A tryptophan lies just ahead of the active-site cysteine pair in thioredoxin, here from Alphaproteobacteria, offering a broad aromatic ring to an 87-residue helical minibinder.

The target sequence: MKEVTDATFKSEVLNSGKPVLVKFGAEWCGPCRMLAPILEEVLAAESANFGIVSVDVDNCPKISAEYGIQSLPTMILFKGGENVAQFMGMMQKEDVISRVKEVI

The starting binder: RRFAELERESLEELERRAAEARARRVNPDDPELFEELQRDPEFAEDVERARQALREYAEEHGDEEEARRRFRALMEIFIFEFRLRRQ

Computed backbone of the complex, before any changes:
């Protein structure tokens, strides 16, 4: 799962040719670390339908402030460069897949 | 208060204290405790003060990497202190 930064967010997320699920997390966030392998499984199952990238909020203050990240983990789904859905807290693989597919 | 004392610490000392805090944690990844942590008013206030203070530090000293390292160390210390209050 690719990590994006303030410098690469536009090209990797906003200008992507397919929907992108963005996970916002931090190194001090235990649940964020537990969500990572779950999202790797989702990516393996759904990579044809949407991509998944991560943002470290401590390294990316601009993007984190722009999208009003107030709790971790938070996931935001982007489609065509637009924020179309948000998911907060831990989620299981099937929940992530079903909620993303409802929107894309 | 105690935040002011942490703010004056060297980066090396903050990271040493953060490492001790992390090593002493029991079940640090419990999602329910982490959700409670994020809603705790004292933790939320400490986090906001730390972010503002270290933003000012980075602007004043021109060392954004040190400011980020200081912030990460403070976060580990605050998380440990929260867990002590809960136990």
């Amino acid at each position: 799962m690719k990590e994006v930064t303030d410098a690469t967010f536009k090209s990797e997320v906003l200008n992507s040719g397919k929907p992108v699920l963005v996970k916002f997390g931090a190194e001090w966030c235990g649940p964020c670390r537990m969500l990572a392998p779950i999202l790797e499984e989702v990516l393996a199952a759904e990579s044809a339908n949407f991509g998944i990238v991560s943002v470290d909020v401590d390294n990316c203050p601009k993007i984190s402030a722009e999208y009003g990240i107030q709790s971790l983990p938070t996931m935001i789904l982007f489609k065509g460069g637009e924020n179309v859905a948000q998911f907060m807290g831990m989620m299981q693989k099937e929940d992530v897949i079903s909620r993303v597919k409802e929107v894309i | 208060r105690r935040f002011a004392e942490l703010e004056r610490e060297s980066l090396e000392e903050l990271e040493r204290r953060a490492a001790e805090a992390r090593a002493r944690r029991v079940n640090p990844d419990d999602p329910e405790l982490f959700e409670e942590l994020q809603r705790d008013p004292e933790f939320a206030e400490d986090v906001e003060r730390a972010r503002q203070a270290l933003r000012e530090y980075a602007e004043e000293h021109g060392d954004e990497e040190e400011a980020r390292r200081r912030f990460r160390a403070l976060m580990e210390i605050f998380i440990f202190e929260f867990r002590l209050r809960r136990q």

All the structures and binding outcomes that follow come from computation, not measurement. Each candidate is built from, and compared with, the best binder so far, called the working design.

Is mutating arginine 2 to serine, leucine 54 to tyrosine and methionine 75 to valine harmful or helpful?

Prediction: helpful, apparently, and all three are kept. In the binder's fourth helix, Tyr54 gains a hydrogen bond to target Asn59 that leucine could not make, while binder Arg72 loses its own. In the fifth helix, Val75 still rests against target Trp28, though binder Ile79 no longer does. Position 2 makes no lasting contact. The new bond may help, but no mutation is tested alone.

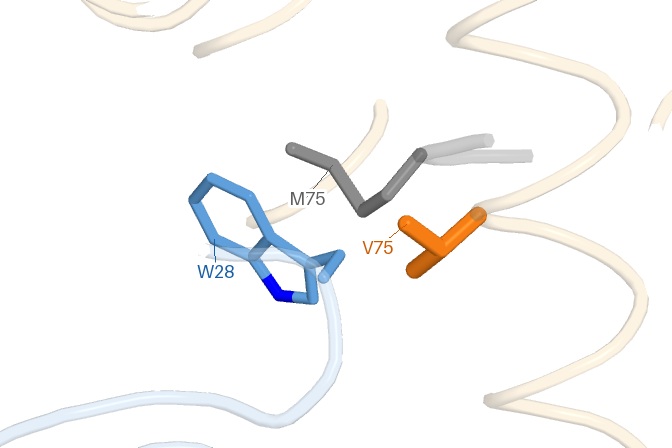
Methionine 75 to valine beside target Trp28, with the old side chain gray, the new one orange and the target blue. Throughout, dashed lines are the polar contacts of just the one model drawn; the text goes by what most predictions agree on, which may be fewer bonds.

True or false: alanine 58 to lysine would boost the binder's affinity.

Prediction: true, affinity goes up, and the lysine stays. From the fourth helix it just reaches target Asn59, which alanine did not, while binder Arg68 loses its bond there. A long polar side chain plausibly suits this polar loop, though so light a contact explains little.

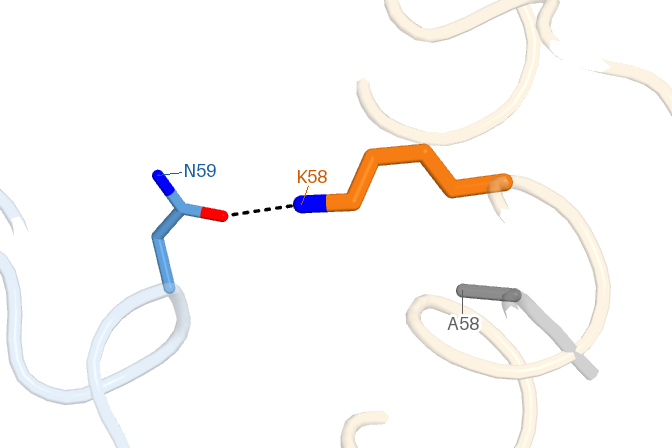
Alanine 58 to lysine near target Asn59.

Would glutamine 38 to tryptophan with arginine 51 to lysine be a step backward?

Prediction: yes, binding worsens sharply, and both are dropped. The candidate cannot be placed reliably on the target. Binder Gln38, in the third helix, had touched target Ser71 and hydrogen-bonded to the backbone of target Leu72; binder Arg51, in the fourth, had a salt bridge with target Asp58. Tryptophan may be too bulky, or lysine a poorer partner.

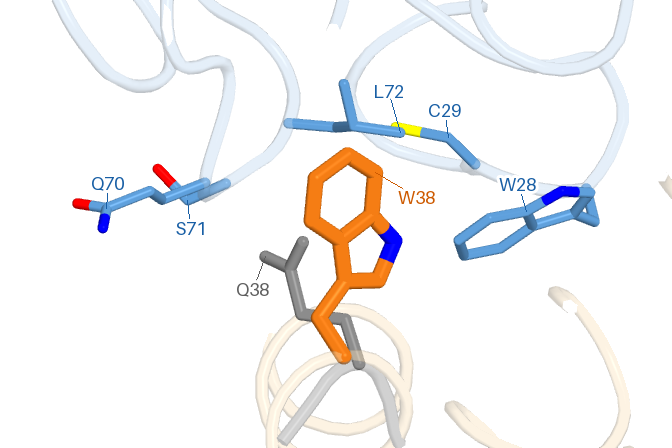
Glutamine 38 to tryptophan, overlaid on the earlier pose, near target Trp28, Ser71 and Leu72.

With glutamate 7 to lysine, leucine 37 to alanine and alanine 44 to valine, is binding better, worse or the same?

Prediction: better, so this becomes the working design. None of the new side chains holds a contact, and binder position 37 gives up a faint one with target Trp28. Elsewhere, binder Asp29 and Pro31 gain contacts with target Gly30 and Pro31 respectively, while others disappear. The contacts do not clearly explain the gain.

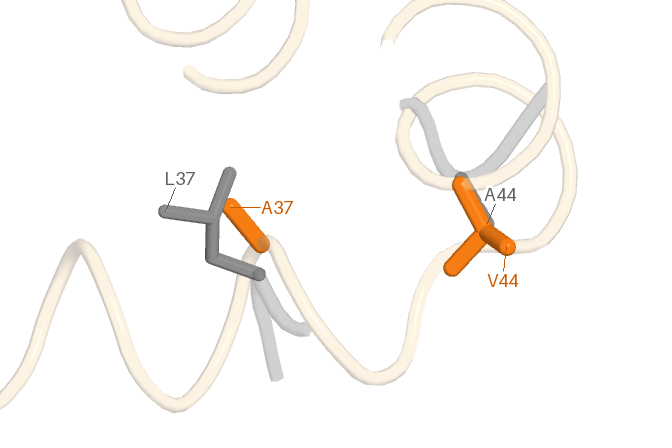
Leucine 37 to alanine and alanine 44 to valine, with the old binder overlaid on the new pose and no target residue near enough to draw.

Is arginine 55 to lysine with arginine 68 to tyrosine harmful or helpful?

Prediction: very harmful, apparently; no dependable pose emerges, and neither is kept. Binder Arg55 had no lasting contact, but Arg68, in the fifth helix, formed a salt bridge with target Asp56. Uncharged tyrosine cannot replace that, which makes it the likelier culprit.

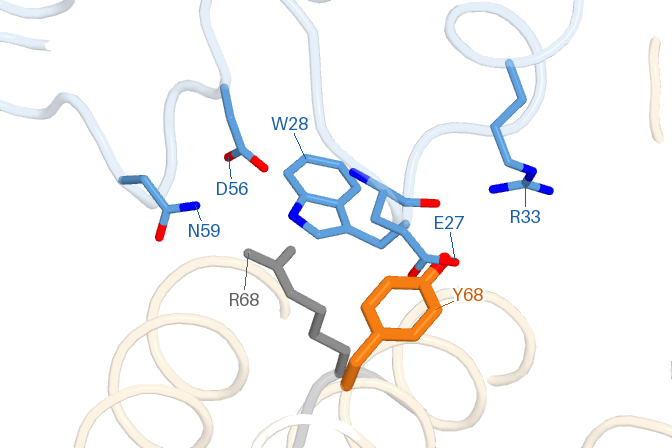
Arginine 68 to tyrosine, overlaid on the earlier pose, near target Glu27, Asp56 and Asn59.

True or false: phenylalanine 71 to methionine with leucine 74 to methionine would strengthen binding.

Prediction: true, and both are carried forward. In the fifth helix, Met71 keeps phenylalanine's contact with target Trp28 but not with target Asp58; position 74 stays off the interface. Binder Arg51 gains a hydrogen bond to the backbone of target Val57. A flexible nonpolar chain may fit the ring more easily. Binder Arg68 loses its bridge to target Asp56, so that bridge appears dispensable here.

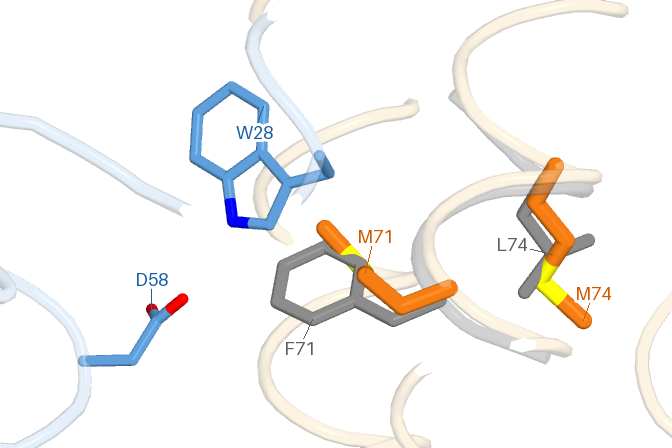
Phenylalanine 71 to methionine and leucine 74 to methionine, with target Trp28 and Asp58.

Would phenylalanine 34 to leucine, arginine 68 to glutamine and methionine 71 to lysine set the binder back?

Prediction: yes, by a long way, and all are discarded. Binder Leu34, in the third helix, retains the contacts with target Trp28, Cys29 and Pro31. Binder Gln68 lies against target Glu27, which arginine only brushed, and binder Lys71 adds a salt bridge to target Asp58. This looks attractive, yet removing a positive charge near acidic residues, or putting one against the tryptophan, may cost more.

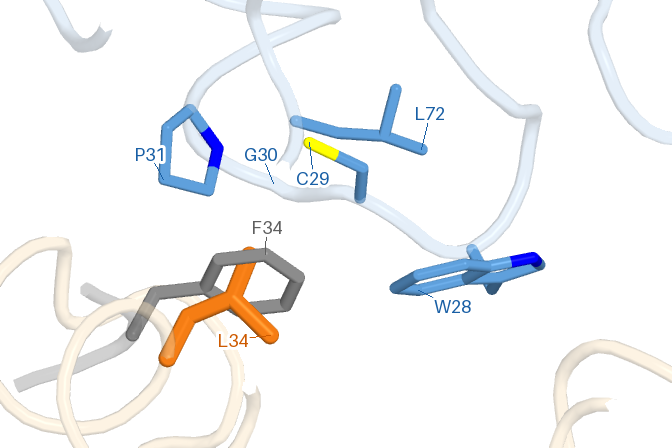
Phenylalanine 34 to leucine among target Trp28, Cys29, Pro31 and Leu72.

Does proline 28 to leucine leave binding better, worse or the same?

Prediction: worse, so proline stays. This binder loop residue had grazed target Pro31. Leucine finds no lasting partner, and neighboring Asp29 loses touch with target Gly30. Perhaps proline's rigidity was holding the loop in place.

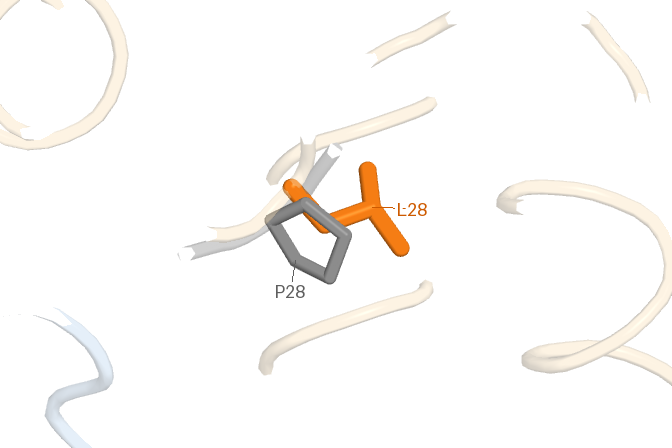
Proline 28 to leucine, with no target residue near enough to draw.

Is combining arginine 25 to glycine, proline 28 to leucine, proline 31 to valine and methionine 71 to leucine harmful or helpful?

Prediction: helpful, apparently, and all four are adopted. This time binder Leu28 lies against target Trp28, and its backbone hydrogen-bonds to that of target Gly30. Binder Val31 keeps target Pro31 and Met34 but loses Met90, while binder Leu71 touches target Asp58 as well as Trp28. Gly25 makes no contact, but it and Val31 may let the loop rearrange. The same leucine can fare differently in different company.

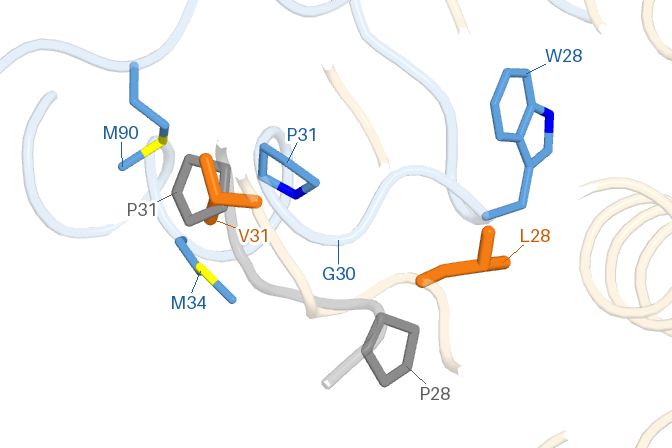
Proline 31 to valine and proline 28 to leucine, with target Trp28, Gly30, Pro31, Met34 and Met90.

True or false: aspartate 29 to glutamate would raise affinity.

Prediction: false; affinity goes down, and aspartate remains. This binder loop residue keeps its salt bridge with target Arg33 and its contact with Met34, even adding Gly30. But binder Tyr54, Leu71 and Arg72 each lose packing, suggesting that the longer side chain nudges the binder out of position.

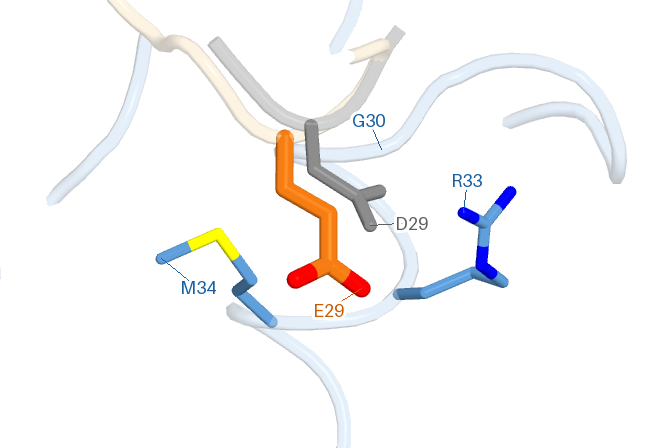
Aspartate 29 to glutamate beside target Gly30, Arg33 and Met34.

Would phenylalanine 34 to leucine with isoleucine 79 to leucine be a step backward?

Prediction: no, a step forward, and both join the working design. Binder Leu34 holds target Trp28 and Pro31 while releasing Cys29; position 79 makes no lasting contact. Binder Arg51 now lies against target Asp58, and binder Arg55 bonds to that residue's backbone, though other contacts fade. The smaller side chain may allow a better seating, and it probably was not behind the earlier setback that included it.

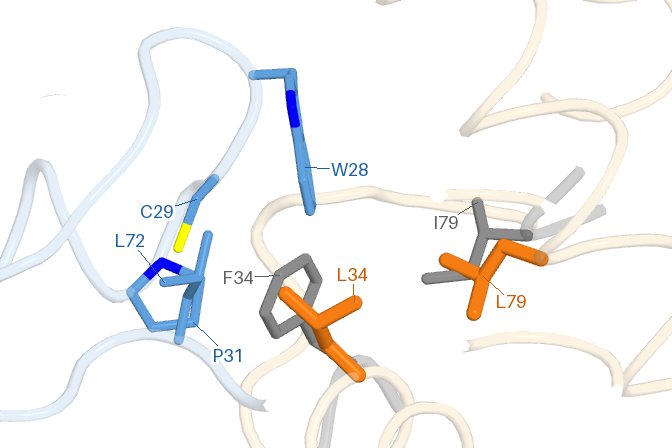
Phenylalanine 34 to leucine and isoleucine 79 to leucine, with target Trp28, Cys29, Pro31 and Leu72.

With leucine 28 to proline and lysine 58 to alanine, is binding better, worse or the same?

Prediction: worse, so neither reversal is kept. Binder Pro28 preserves the backbone bond to target Gly30 but leaves target Trp28, and binder Ala58 cannot make lysine's hydrogen bond to target Asn59. Either loss could account for the decline.

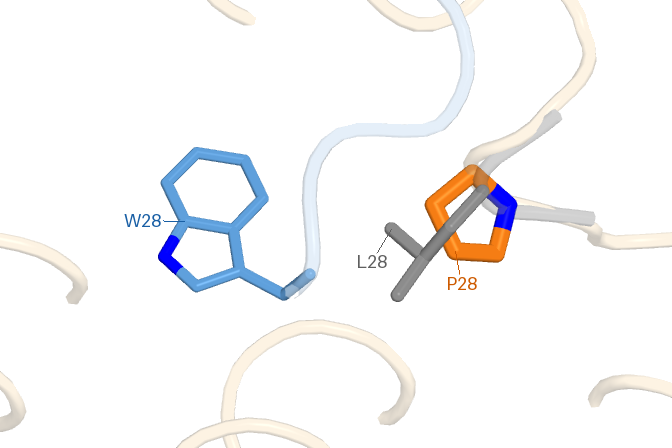
Leucine 28 to proline near target Trp28.

Is valine 44 to leucine with arginine 51 to asparagine harmful or helpful?

Prediction: very harmful, apparently, and both are rejected. Binder position 44, in the fourth helix, brushes target Gln70 either way. Binder Arg51 had lain against target Val57 and Asp58, forming a salt bridge with the latter; short, neutral asparagine hardly reaches Asp58. Lost reach and charge are the likely cause.

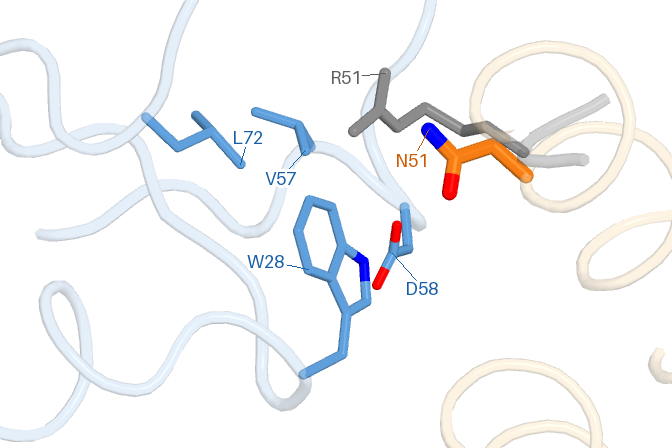
Arginine 51 to asparagine near target Val57 and Asp58.

True or false: aspartate 29 to leucine, glutamate 35 to alanine and valine 44 to alanine would boost affinity.

Prediction: false; affinity falls, and the working design stands. Binder Leu29 touches target Gly30 but forfeits target Met34 and the salt bridge to Arg33, probably the main cost. The alanines shed only faint contacts, position 35 with target Gly89 and Met90, and position 44 with target Gln70.

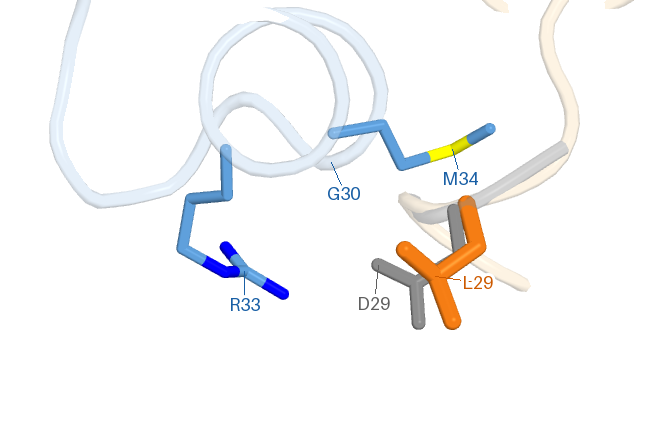
Aspartate 29 to leucine beside target Gly30, Arg33 and Met34.

Would glutamine 38 to methionine with valine 44 to proline set the binder back?

Prediction: yes, binding worsens greatly, and both are dropped. Binder Met38 keeps target Ser71 and Leu72 and adds Trp28, but without an amide it loses the hydrogen bond to Leu72's backbone. Binder Pro44 loses the light touch on target Gln70 and may also distort its helix.

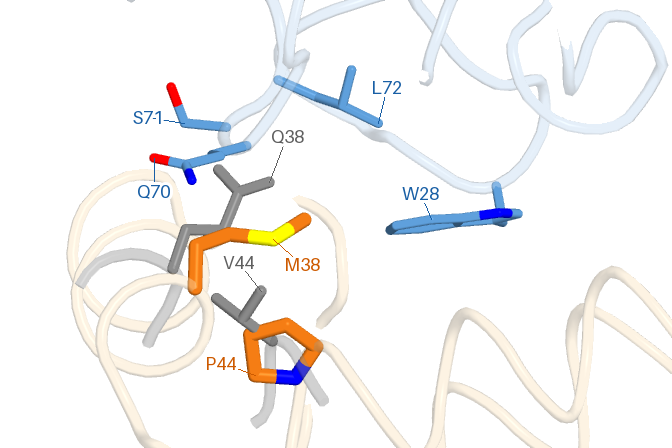
Glutamine 38 to methionine and valine 44 to proline, with target Trp28, Gln70, Ser71 and Leu72.

Do leucine 28 to glutamate and glutamine 38 to histidine leave binding better, worse or the same?

Prediction: far worse, with no trustworthy pose, so neither is kept. Glutamate puts a charge where binder Leu28 met target Trp28, and histidine may lack the geometry for glutamine's bond to the backbone of target Leu72.

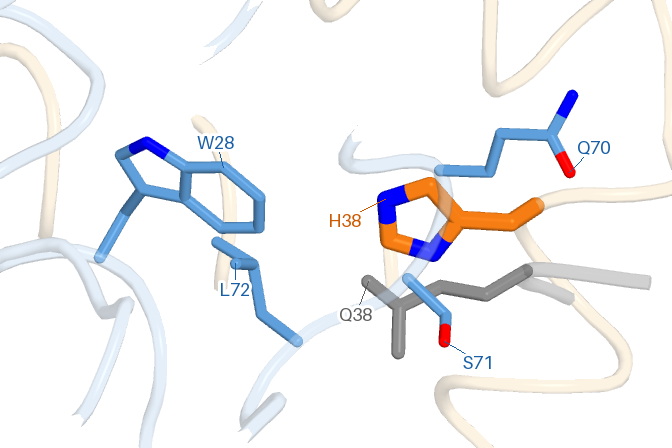
Glutamine 38 to histidine, overlaid on the earlier pose, near target Trp28, Ser71 and Leu72.

The best design overall is the candidate that added leucines at positions 34 and 79. It is predicted to bind far better than the start, with a confidently modelled interface.

Its sequence: RSFAELKRESLEELERRAAEARARGVNLDDVELLEEAQRDPEFVEDVERARQAYREYKEEHGDEEEARRRLRAMVEIFLFEFRLRRQ

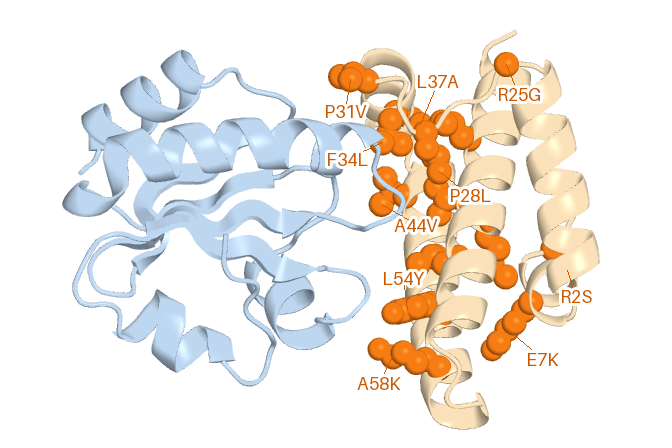
The final complex, with the target pale blue, the binder pale orange and side chains that differ from the start as orange spheres.

What does this target want? The predictions favor nonpolar side chains of moderate size around its Trp28, supplied by binder Leu28, Leu34, Val47, Leu71 and Val75, with binder Val31 against target Pro31 and Met90.

Around that core, they favor matched polar partners: binder Arg51 for target Asp58, binder Arg68 for target Glu27 and Asp56, and binder Tyr54 and Lys58 for target Asn59. Target Arg33 is best met by a short acid, binder Asp29. Backbone bonds complete the fit, from binder Gln38 to target Leu72, Arg55 to target Asp58, and Leu28 to target Gly30.

The predictions disfavor lengthening or neutralizing binder Asp29. Replacing binder Gln38, Arg51 or Arg68, or putting a charge at binder position 28 or 71, also looks risky, although those mutations always came with others and share the blame.